# Replacements in an antibody Fv modelled against a DUF4180 protein

Target, a DUF4180 domain-containing protein from Oceanospirillales: MAYQFTITECGDYLKVEVHGSRNTSDVTHESLHMWSTVAKRCKEKNVNLILAVFHLSGMRNIMDTFNIVEGVQEWLWPELAIAYVDMDPQSRKENTIAEQSAMMHGINFRSFISEEDGIHWLTALHSTHRH

Starting Fv: VH: EVQLVQSGAEVKKPGESLKISCKGSGYTFTGYPIGWVRQMPGKGLEWMGMIYPNTSKAYYSEKFKVQVTISADKSISTAYLQWSSLKASDTAMYYCARDDRLDFEGLDYWGQGTLVTVSS VL: DIVMTQTPLSLSVTPGQPASISCRSSQSLLQGNVPPELHWYLQKPGQSPQLLIYEVSKRASGVPDRFSGSGSGTDFTLKISRVEAEDVGVYYCMQLHSLPYTFGQGTKVEIK

Here is the predicted structure of the unmutated complex.
Amino acid sequence: MAYQFTITECGDYLKVEVHGSRNTSDVTHESLHMWSTVAKRCKEKNVNLILAVFHLSGMRNIMDTFNIVEGVQEWLWPELAIAYVDMDPQSRKENTIAEQSAMMHGINFRSFISEEDGIHWLTALHSTHRH
Amino acid sequence: EVQLVQSGAEVKKPGESLKISCKGSGYTFTGYPIGWVRQMPGKGLEWMGMIYPNTSKAYYSEKFKVQVTISADKSISTAYLQWSSLKASDTAMYYCARDDRLDFEGLDYWGQGTLVTVSS
Amino acid sequence: DIVMTQTPLSLSVTPGQPASISCRSSQSLLQGNVPPELHWYLQKPGQSPQLLIYEVSKRASGVPDRFSGSGSGTDFTLKISRVEAEDVGVYYCMQLHSLPYTFGQGTKVEIK
Repeated sequence: MAYQFTITECGDYLKVEVHGSRNTSDVTHESLHMWSTVAKRCKEKNVNLILAVFHLSGMRNIMDTFNIVEGVQEWLWPELAIAYVDMDPQSRKENTIAEQSAMMHGINFRSFISEEDGIHWLTALHSTHRH
Repeated sequence: EVQLVQSGAEVKKPGESLKISCKGSGYTFTGYPIGWVRQMPGKGLEWMGMIYPNTSKAYYSEKFKVQVTISADKSISTAYLQWSSLKASDTAMYYCARDDRLDFEGLDYWGQGTLVTVSS
Repeated sequence: DIVMTQTPLSLSVTPGQPASISCRSSQSLLQGNVPPELHWYLQKPGQSPQLLIYEVSKRASGVPDRFSGSGSGTDFTLKISRVEAEDVGVYYCMQLHSLPYTFGQGTKVEIK
């Protein structure tokens, strides 16, 4: 399944919910399409906080992670913060690699296994870096 | 100003190889995919494929997947379309175009086209 | 692959009269709650294609307001409220919803 995603305005942050399968779609392309859409919406709404909740099935590929981070770096900006929520325990290693790769490219990105923890992190950032 | 400048027209024989180029300027080249579009004489537009220049990841329409290679050299802001063995049916106009992922305008800037003529 | 079907394929219009071009996709272009990536291009004689309408209904920079786009799901329309001589050429719809990206067949617009 190609990725289907929704973007909802939640006050000081945008919530992105992503559904689909990694097994029947090109992960790098689908991810870059989604992140470019989200970045555009953040610019339009003057929002710097993203809660991205992933409901994807299928295997993760380490090379896809590197390609995604490399591809998105041109679209993001220093004030942008991304809480990446993925409840699949088999994604933990890949999400750690994504955090490390994002840090090397100056992207404020952290992964979480619960939506609540992601929201808490974004809320803390907003209270100290009001824009 | 954004510009895509393509290499000049080519006249080739069947079986020859060819590599045509598309040089981008006036914008951050690595931030935008480059697509390739074929237009056969008197026919419509056909999307052939695209490349993300930063990663060199390329994607192809199935029709063209084994026919051509799409590549890029980000150090000189240039994308390429390449055939290992041309056929007469490859006679067409070939456009490159920038895919605007930031404003979602699609293929917003186009090269001037490269006419490729393949005849025996 | 998503097939994009344009009708009519050819259109002959008296100057100052309206024109309407239909584009139908073989699959829905809905992308959650975000605008569909359905775009319209004009290729004037001897020129490269140029972007006319993006995301169904948004006019590209410099495009006159006599051009408008509408539609959703699988059914999209480009309208020219008053056709002028400079509008002559071939109009294409294009979807960037799913790979591979695909164009419609084109609609040739001529002045009578």

The site spans the target's N-terminal strand (Gln4 to Ile7), the loop residue Asp26, a helix running from Thr28 to Glu44, and a helical patch from Asn67 to Trp75. Antibody residues are labelled heavy or light, and numbering is sequential along each chain. All structures and effects on binding are computed rather than measured. Each mutant is built on and compared with the reference, the best design so far.

## Heavy T55R with light Q31W

Looking at heavy T55R with light Q31W, the predicted binding verdict is strongly unfavorable. In the reference, heavy Thr55 in CDR-H2 rests against target Asn67 and Glu70, while light Gln31 in CDR-L1 lies against target Phe5 and hydrogen-bonds to its backbone. Both replacements add bulk, but the mutant cannot be placed reliably, so the cause is unresolved.

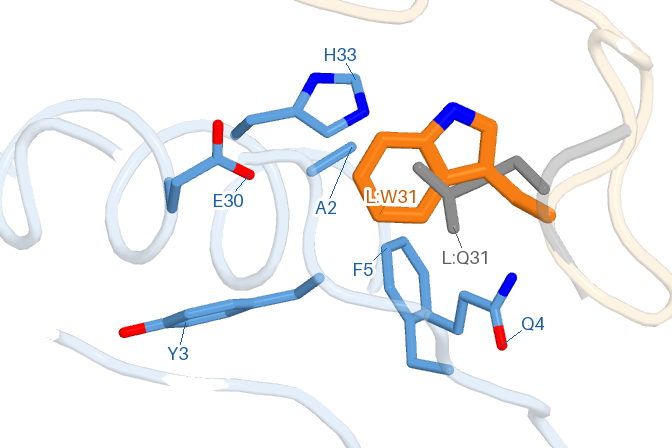
Light Q31W, with the old side chain in gray, the new one in orange, and target residues including Tyr3, Gln4 and Phe5 in blue. Dashes in these pictures mark polar contacts in a single prediction; the text follows the consensus of the predictions, so the two can differ.

## Light L30F/E37F

The light L30F/E37F mutant, modelled with the target, is seemingly a much weaker binder. Within CDR-L1, the backbone of light Leu30 originally hydrogen-bonds to target Gln4, and light Glu37 to target His33. Phenylalanine cannot supply the latter bond, a possible contributor, although no dependable complex emerges.

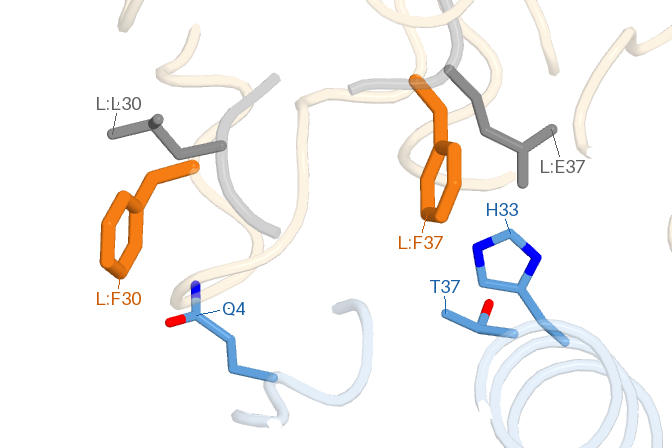
Light L30F/E37F with target Gln4, His33 and Thr37.

## Heavy T30K/G31L/N54G/D103Y

Compared with the reference, heavy T30K/G31L/N54G/D103Y shows a large loss of predicted affinity. The original residues all form hydrogen bonds: heavy Thr30 to target Glu74, heavy Asn54 to the target Glu70 backbone, and the backbones of heavy Gly31 and Asp103 to target Trp75 and Lys40, respectively. The new arrangement is uncertain, and no single replacement can be blamed.

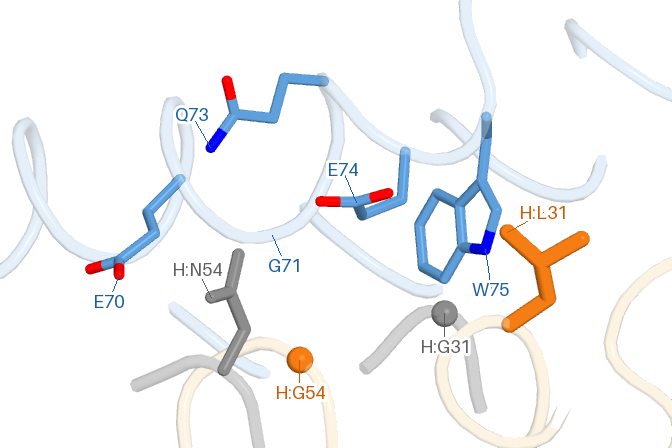
Heavy G31L/N54G with target Glu70, Glu74 and Trp75.

## Heavy G31K

For heavy G31K, the computed verdict is favorable. This CDR-H1 position keeps its backbone hydrogen bond to target Trp75, so the contacts do not explain the gain. Lysine may restrain the loop or complement the charge of nearby target Glu74. This mutant becomes the reference.

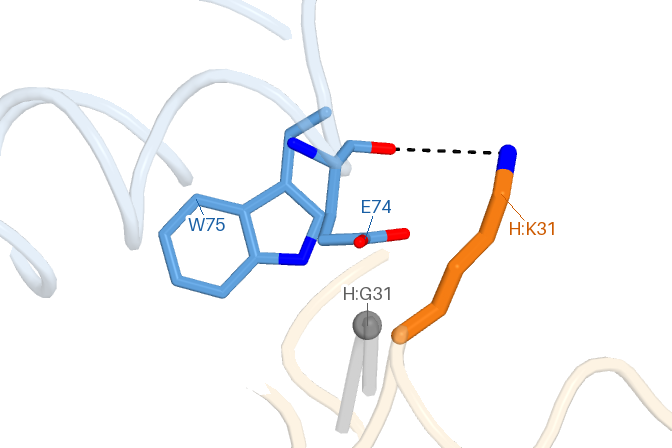
Heavy G31K with target Glu74 and Trp75.

## Heavy T55K/Y59N/F104N with light G32L

Modelled in complex, heavy T55K/Y59N/F104N with light G32L appears to bind far more weakly. In the reference, heavy Thr55 touches target Glu70, heavy Tyr59 meets target Asp26 and His29, and heavy Phe104 covers target Ser36, Thr37 and Lys40. The light Gly32 backbone bonds to target Gln4. Trading aromatic rings for small amides plausibly sacrifices packing, but there is no trustworthy structure to confirm this.

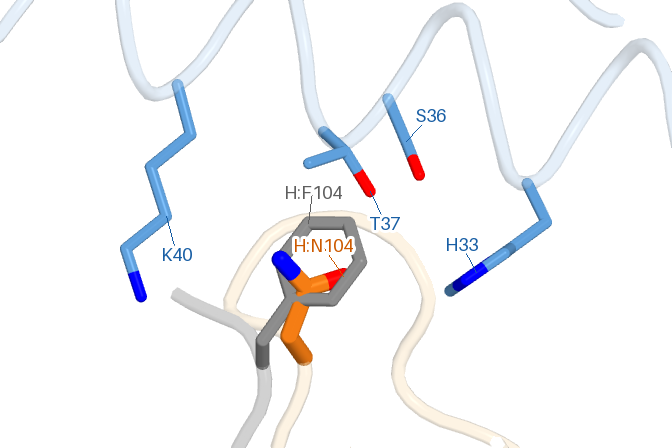
Heavy F104N with target His33, Ser36, Thr37 and Lys40.

## Light E37S

Relative to the reference, light E37S shows a loss of predicted affinity. The glutamate hydrogen-bonds to target His33, whereas serine only grazes it, probably because it is too short. A new contact between light His97 and target Ala2 apparently does not compensate.

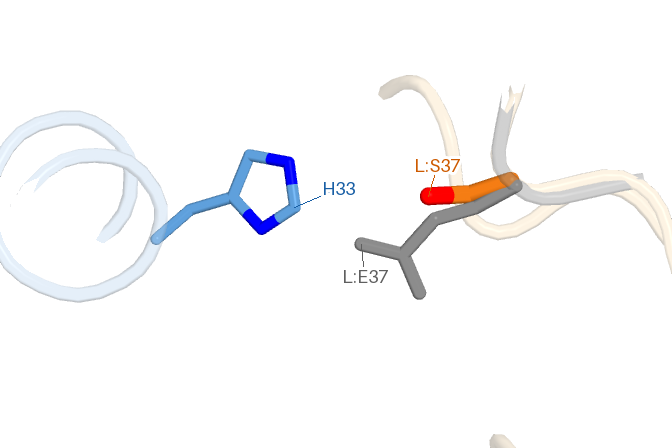
Light E37S with target His33.

## Heavy T30W with light G32Q

Looking at heavy T30W with light G32Q, the predicted verdict is strongly unfavorable. Tryptophan removes the heavy Thr30 hydroxyl that can bond to target Glu74, and glutamine adds a side chain where the light Gly32 backbone meets target Gln4. Crowding is possible at either position, but the mutant's placement is unresolved.

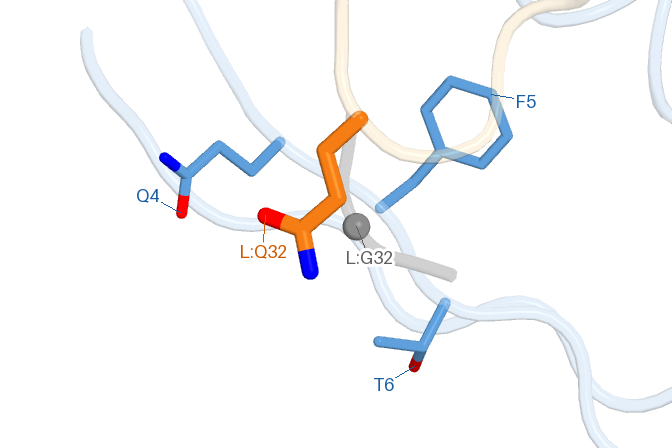
Light G32Q with target Gln4, Phe5 and Thr6.

## Heavy K31G/Y52F

The modelled heavy K31G/Y52F mutant is seemingly a much weaker binder. In the reference, the heavy Lys31 backbone bonds to target Trp75, while heavy Tyr52 in CDR-H2 hydrogen-bonds to target His29 and leans on Leu32 and Trp75. The mutant has no well-defined binding mode. Since it differs from the starting Fv only by the tyrosine hydroxyl, that group probably matters.

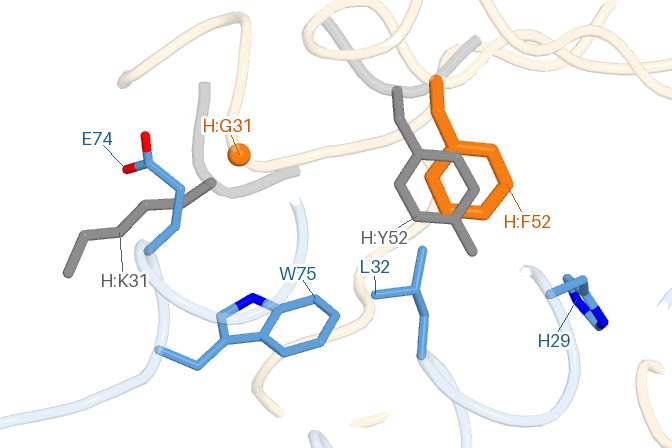
Heavy K31G/Y52F with target His29, Leu32, Glu74 and Trp75.

## Light E37H

Against the reference, light E37H shows a drop in computed affinity. Histidine keeps the hydrogen bond to target His33 and also packs against it. Heavy Arg101 gains a bond to the same residue, and light His97 reaches target Ala2. These contacts do not explain the loss, but histidine and serine both lack glutamate's negative charge, which may be what suits this position.

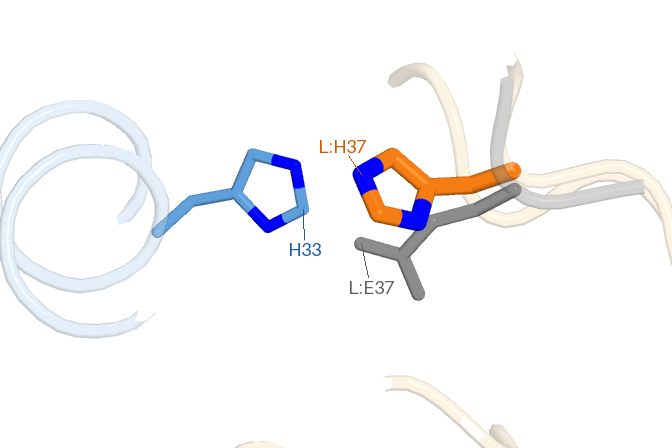
Light E37H with target His33.

## Heavy Y52E/T55R

For heavy Y52E/T55R, the predicted verdict is unfavorable. Heavy Glu52 still bonds to target His29 but lacks the ring's packing against Leu32 and Trp75. Heavy Arg55 leaves target Glu70 to form a salt bridge with Asp26 and touch Thr28. Although the light chain gains contacts near the target's N-terminus, heavy Thr30, Lys31 and Asn54 lose their bonds to target Glu74, Trp75 and Glu70. Loosening from that helix may outweigh the new charge pair.

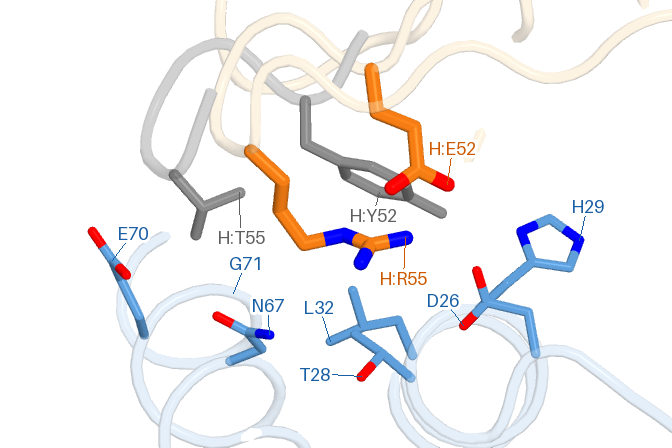
Heavy Y52E/T55R with target Asp26, Thr28, His29, Leu32 and Glu70.

## Heavy T55I with light N33D

Modelled with the target, heavy T55I with light N33D is seemingly a stronger binder. Isoleucine keeps threonine's branched shape and adds nonpolar surface, contacting target Asn67 as well as Glu70. Light Asp33 in CDR-L1 trades contacts with target Thr6 and Ile7 for a salt bridge to Arg41, while neighboring light residues lose contacts with target Gln4 and Phe5. Either replacement could account for the gain, and both enter the reference.

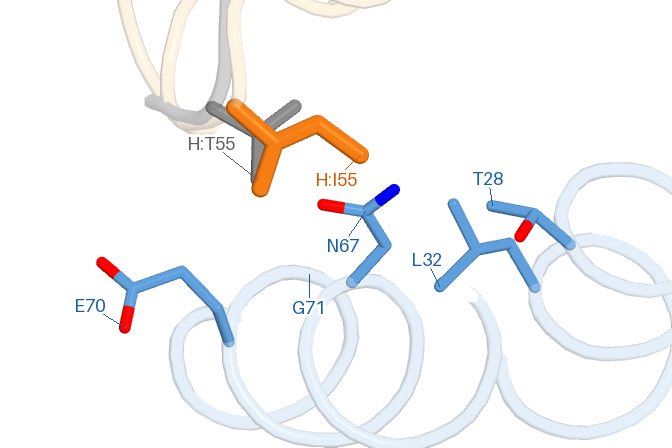
Heavy T55I with target Thr28, Leu32, Asn67 and Glu70.

## Heavy F104L with light D33N/L96Q/S98Q

Compared with the reference, heavy F104L with light D33N/L96Q/S98Q shows a gain in predicted affinity. Heavy Leu104 in CDR-H3 stays against target Thr37 and Lys40 but releases Ser36. Heavy Arg101 gains hydrogen bonds to target Ser36 and the His33 backbone, perhaps because the smaller leucine leaves room.

Light Asn33 gives up the salt bridge and returns to target Thr6 and the Ile7 backbone. In CDR-L3, the light Gln96 backbone bonds to target His33, which leucine scarcely reached, while light Gln98 stays peripheral near target Met1 and Ala2. The contributions cannot be separated, and the whole set is carried forward.

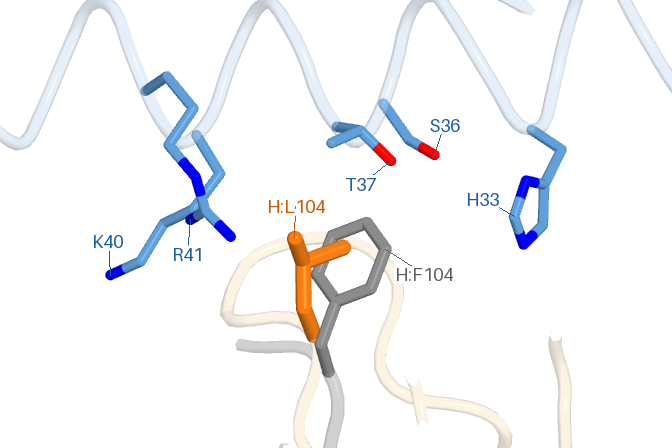
Heavy F104L with target His33, Ser36, Thr37 and Lys40.

## Heavy Y59F

Looking at heavy Y59F, the computed verdict is strongly unfavorable. The CDR-H2 ring still lies against target Asp26 and His29, and now Thr28, but its hydrogen bonds to Asp26 and the His29 backbone disappear. Light Gln31 also loses its bonds to the target backbone. Only a hydroxyl is removed, suggesting a polar anchor that extra packing by heavy Tyr52 and light Val34 cannot replace.

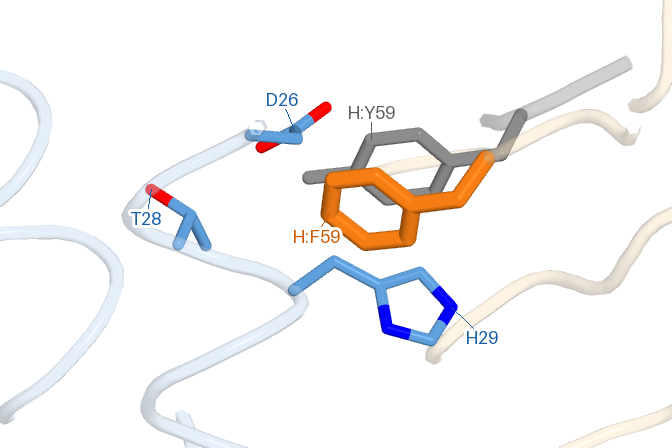
Heavy Y59F with target Asp26, Thr28 and His29.

## Heavy T30R/K31G/R101Y with light N33D

In the modelled complex, heavy T30R/K31G/R101Y with light N33D appears to be a weaker binder. Heavy Arg30 turns a hydrogen bond with target Glu74 into a salt bridge, but heavy Gly31 lets go of target Glu74 and Trp75. Heavy Tyr101 contacts target Leu32, Ser36 and Trp75 without reproducing arginine's bonds to His33 and Thr37. Light Asp33 keeps asparagine's strand contacts. Elsewhere, heavy Asp103 loses its salt bridge to target Lys40. The reduced CDR-H3 polar network and the removal of heavy Lys31 may both contribute.

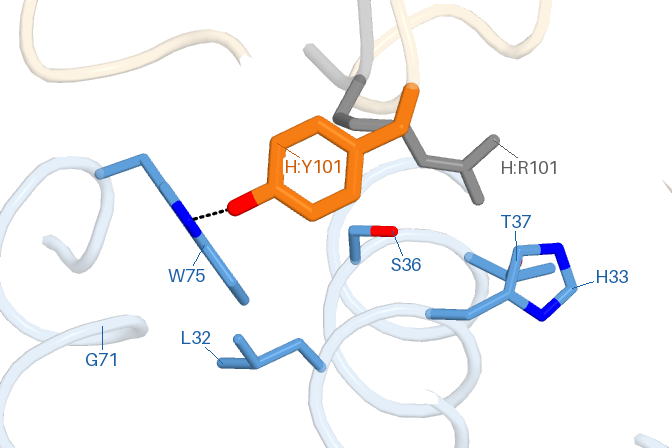
Heavy R101Y with target Leu32, His33, Ser36, Thr37 and Trp75.

## Accumulated replacements and target preferences

The best design carries heavy G31K/T55I/F104L and light L96Q/S98Q. Its interface is modelled with confidence, and it is predicted to bind far better than the starting Fv.

Its sequence: VH: EVQLVQSGAEVKKPGESLKISCKGSGYTFTKYPIGWVRQMPGKGLEWMGMIYPNISKAYYSEKFKVQVTISADKSISTAYLQWSSLKASDTAMYYCARDDRLDLEGLDYWGQGTLVTVSS VL: DIVMTQTPLSLSVTPGQPASISCRSSQSLLQGNVPPELHWYLQKPGQSPQLLIYEVSKRASGVPDRFSGSGSGTDFTLKISRVEAEDVGVYYCMQQHQLPYTFGQGTKVEIK

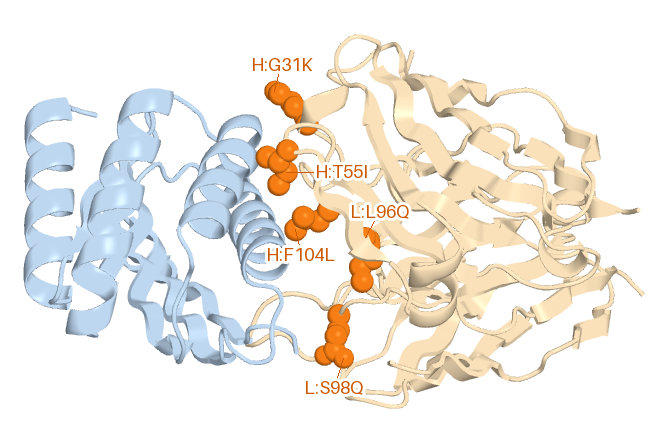
The whole complex, with the target in pale blue, the Fv in pale orange, and side chains that differ from the start as orange spheres.

The predictions favor tyrosines at heavy 52 and 59, combining ring packing with hydrogen bonds around target Asp26 and His29. Along the same helix, they favor glutamate at light 37 for target His33. The best model also uses heavy Arg101 to bond with target His33, Ser36 and Thr37, and heavy Asp103 to pair with target Lys40.

Near target Glu74 and Trp75, lysine is preferred to glycine at heavy 31. Aliphatic side chains at heavy 55 and 104 and glutamines at light 96 and 98 are supported only in combination with other changes. The target's N-terminal strand is met by the CDR-L1 backbone and the amides of light Gln31 and Asn33.

The predictions argue against removing either tyrosine hydroxyl or the light 37 carboxylate. More tentatively, since such replacements are only tried in groups, they also disfavor added bulk at light 30 to 32 and heavy 30.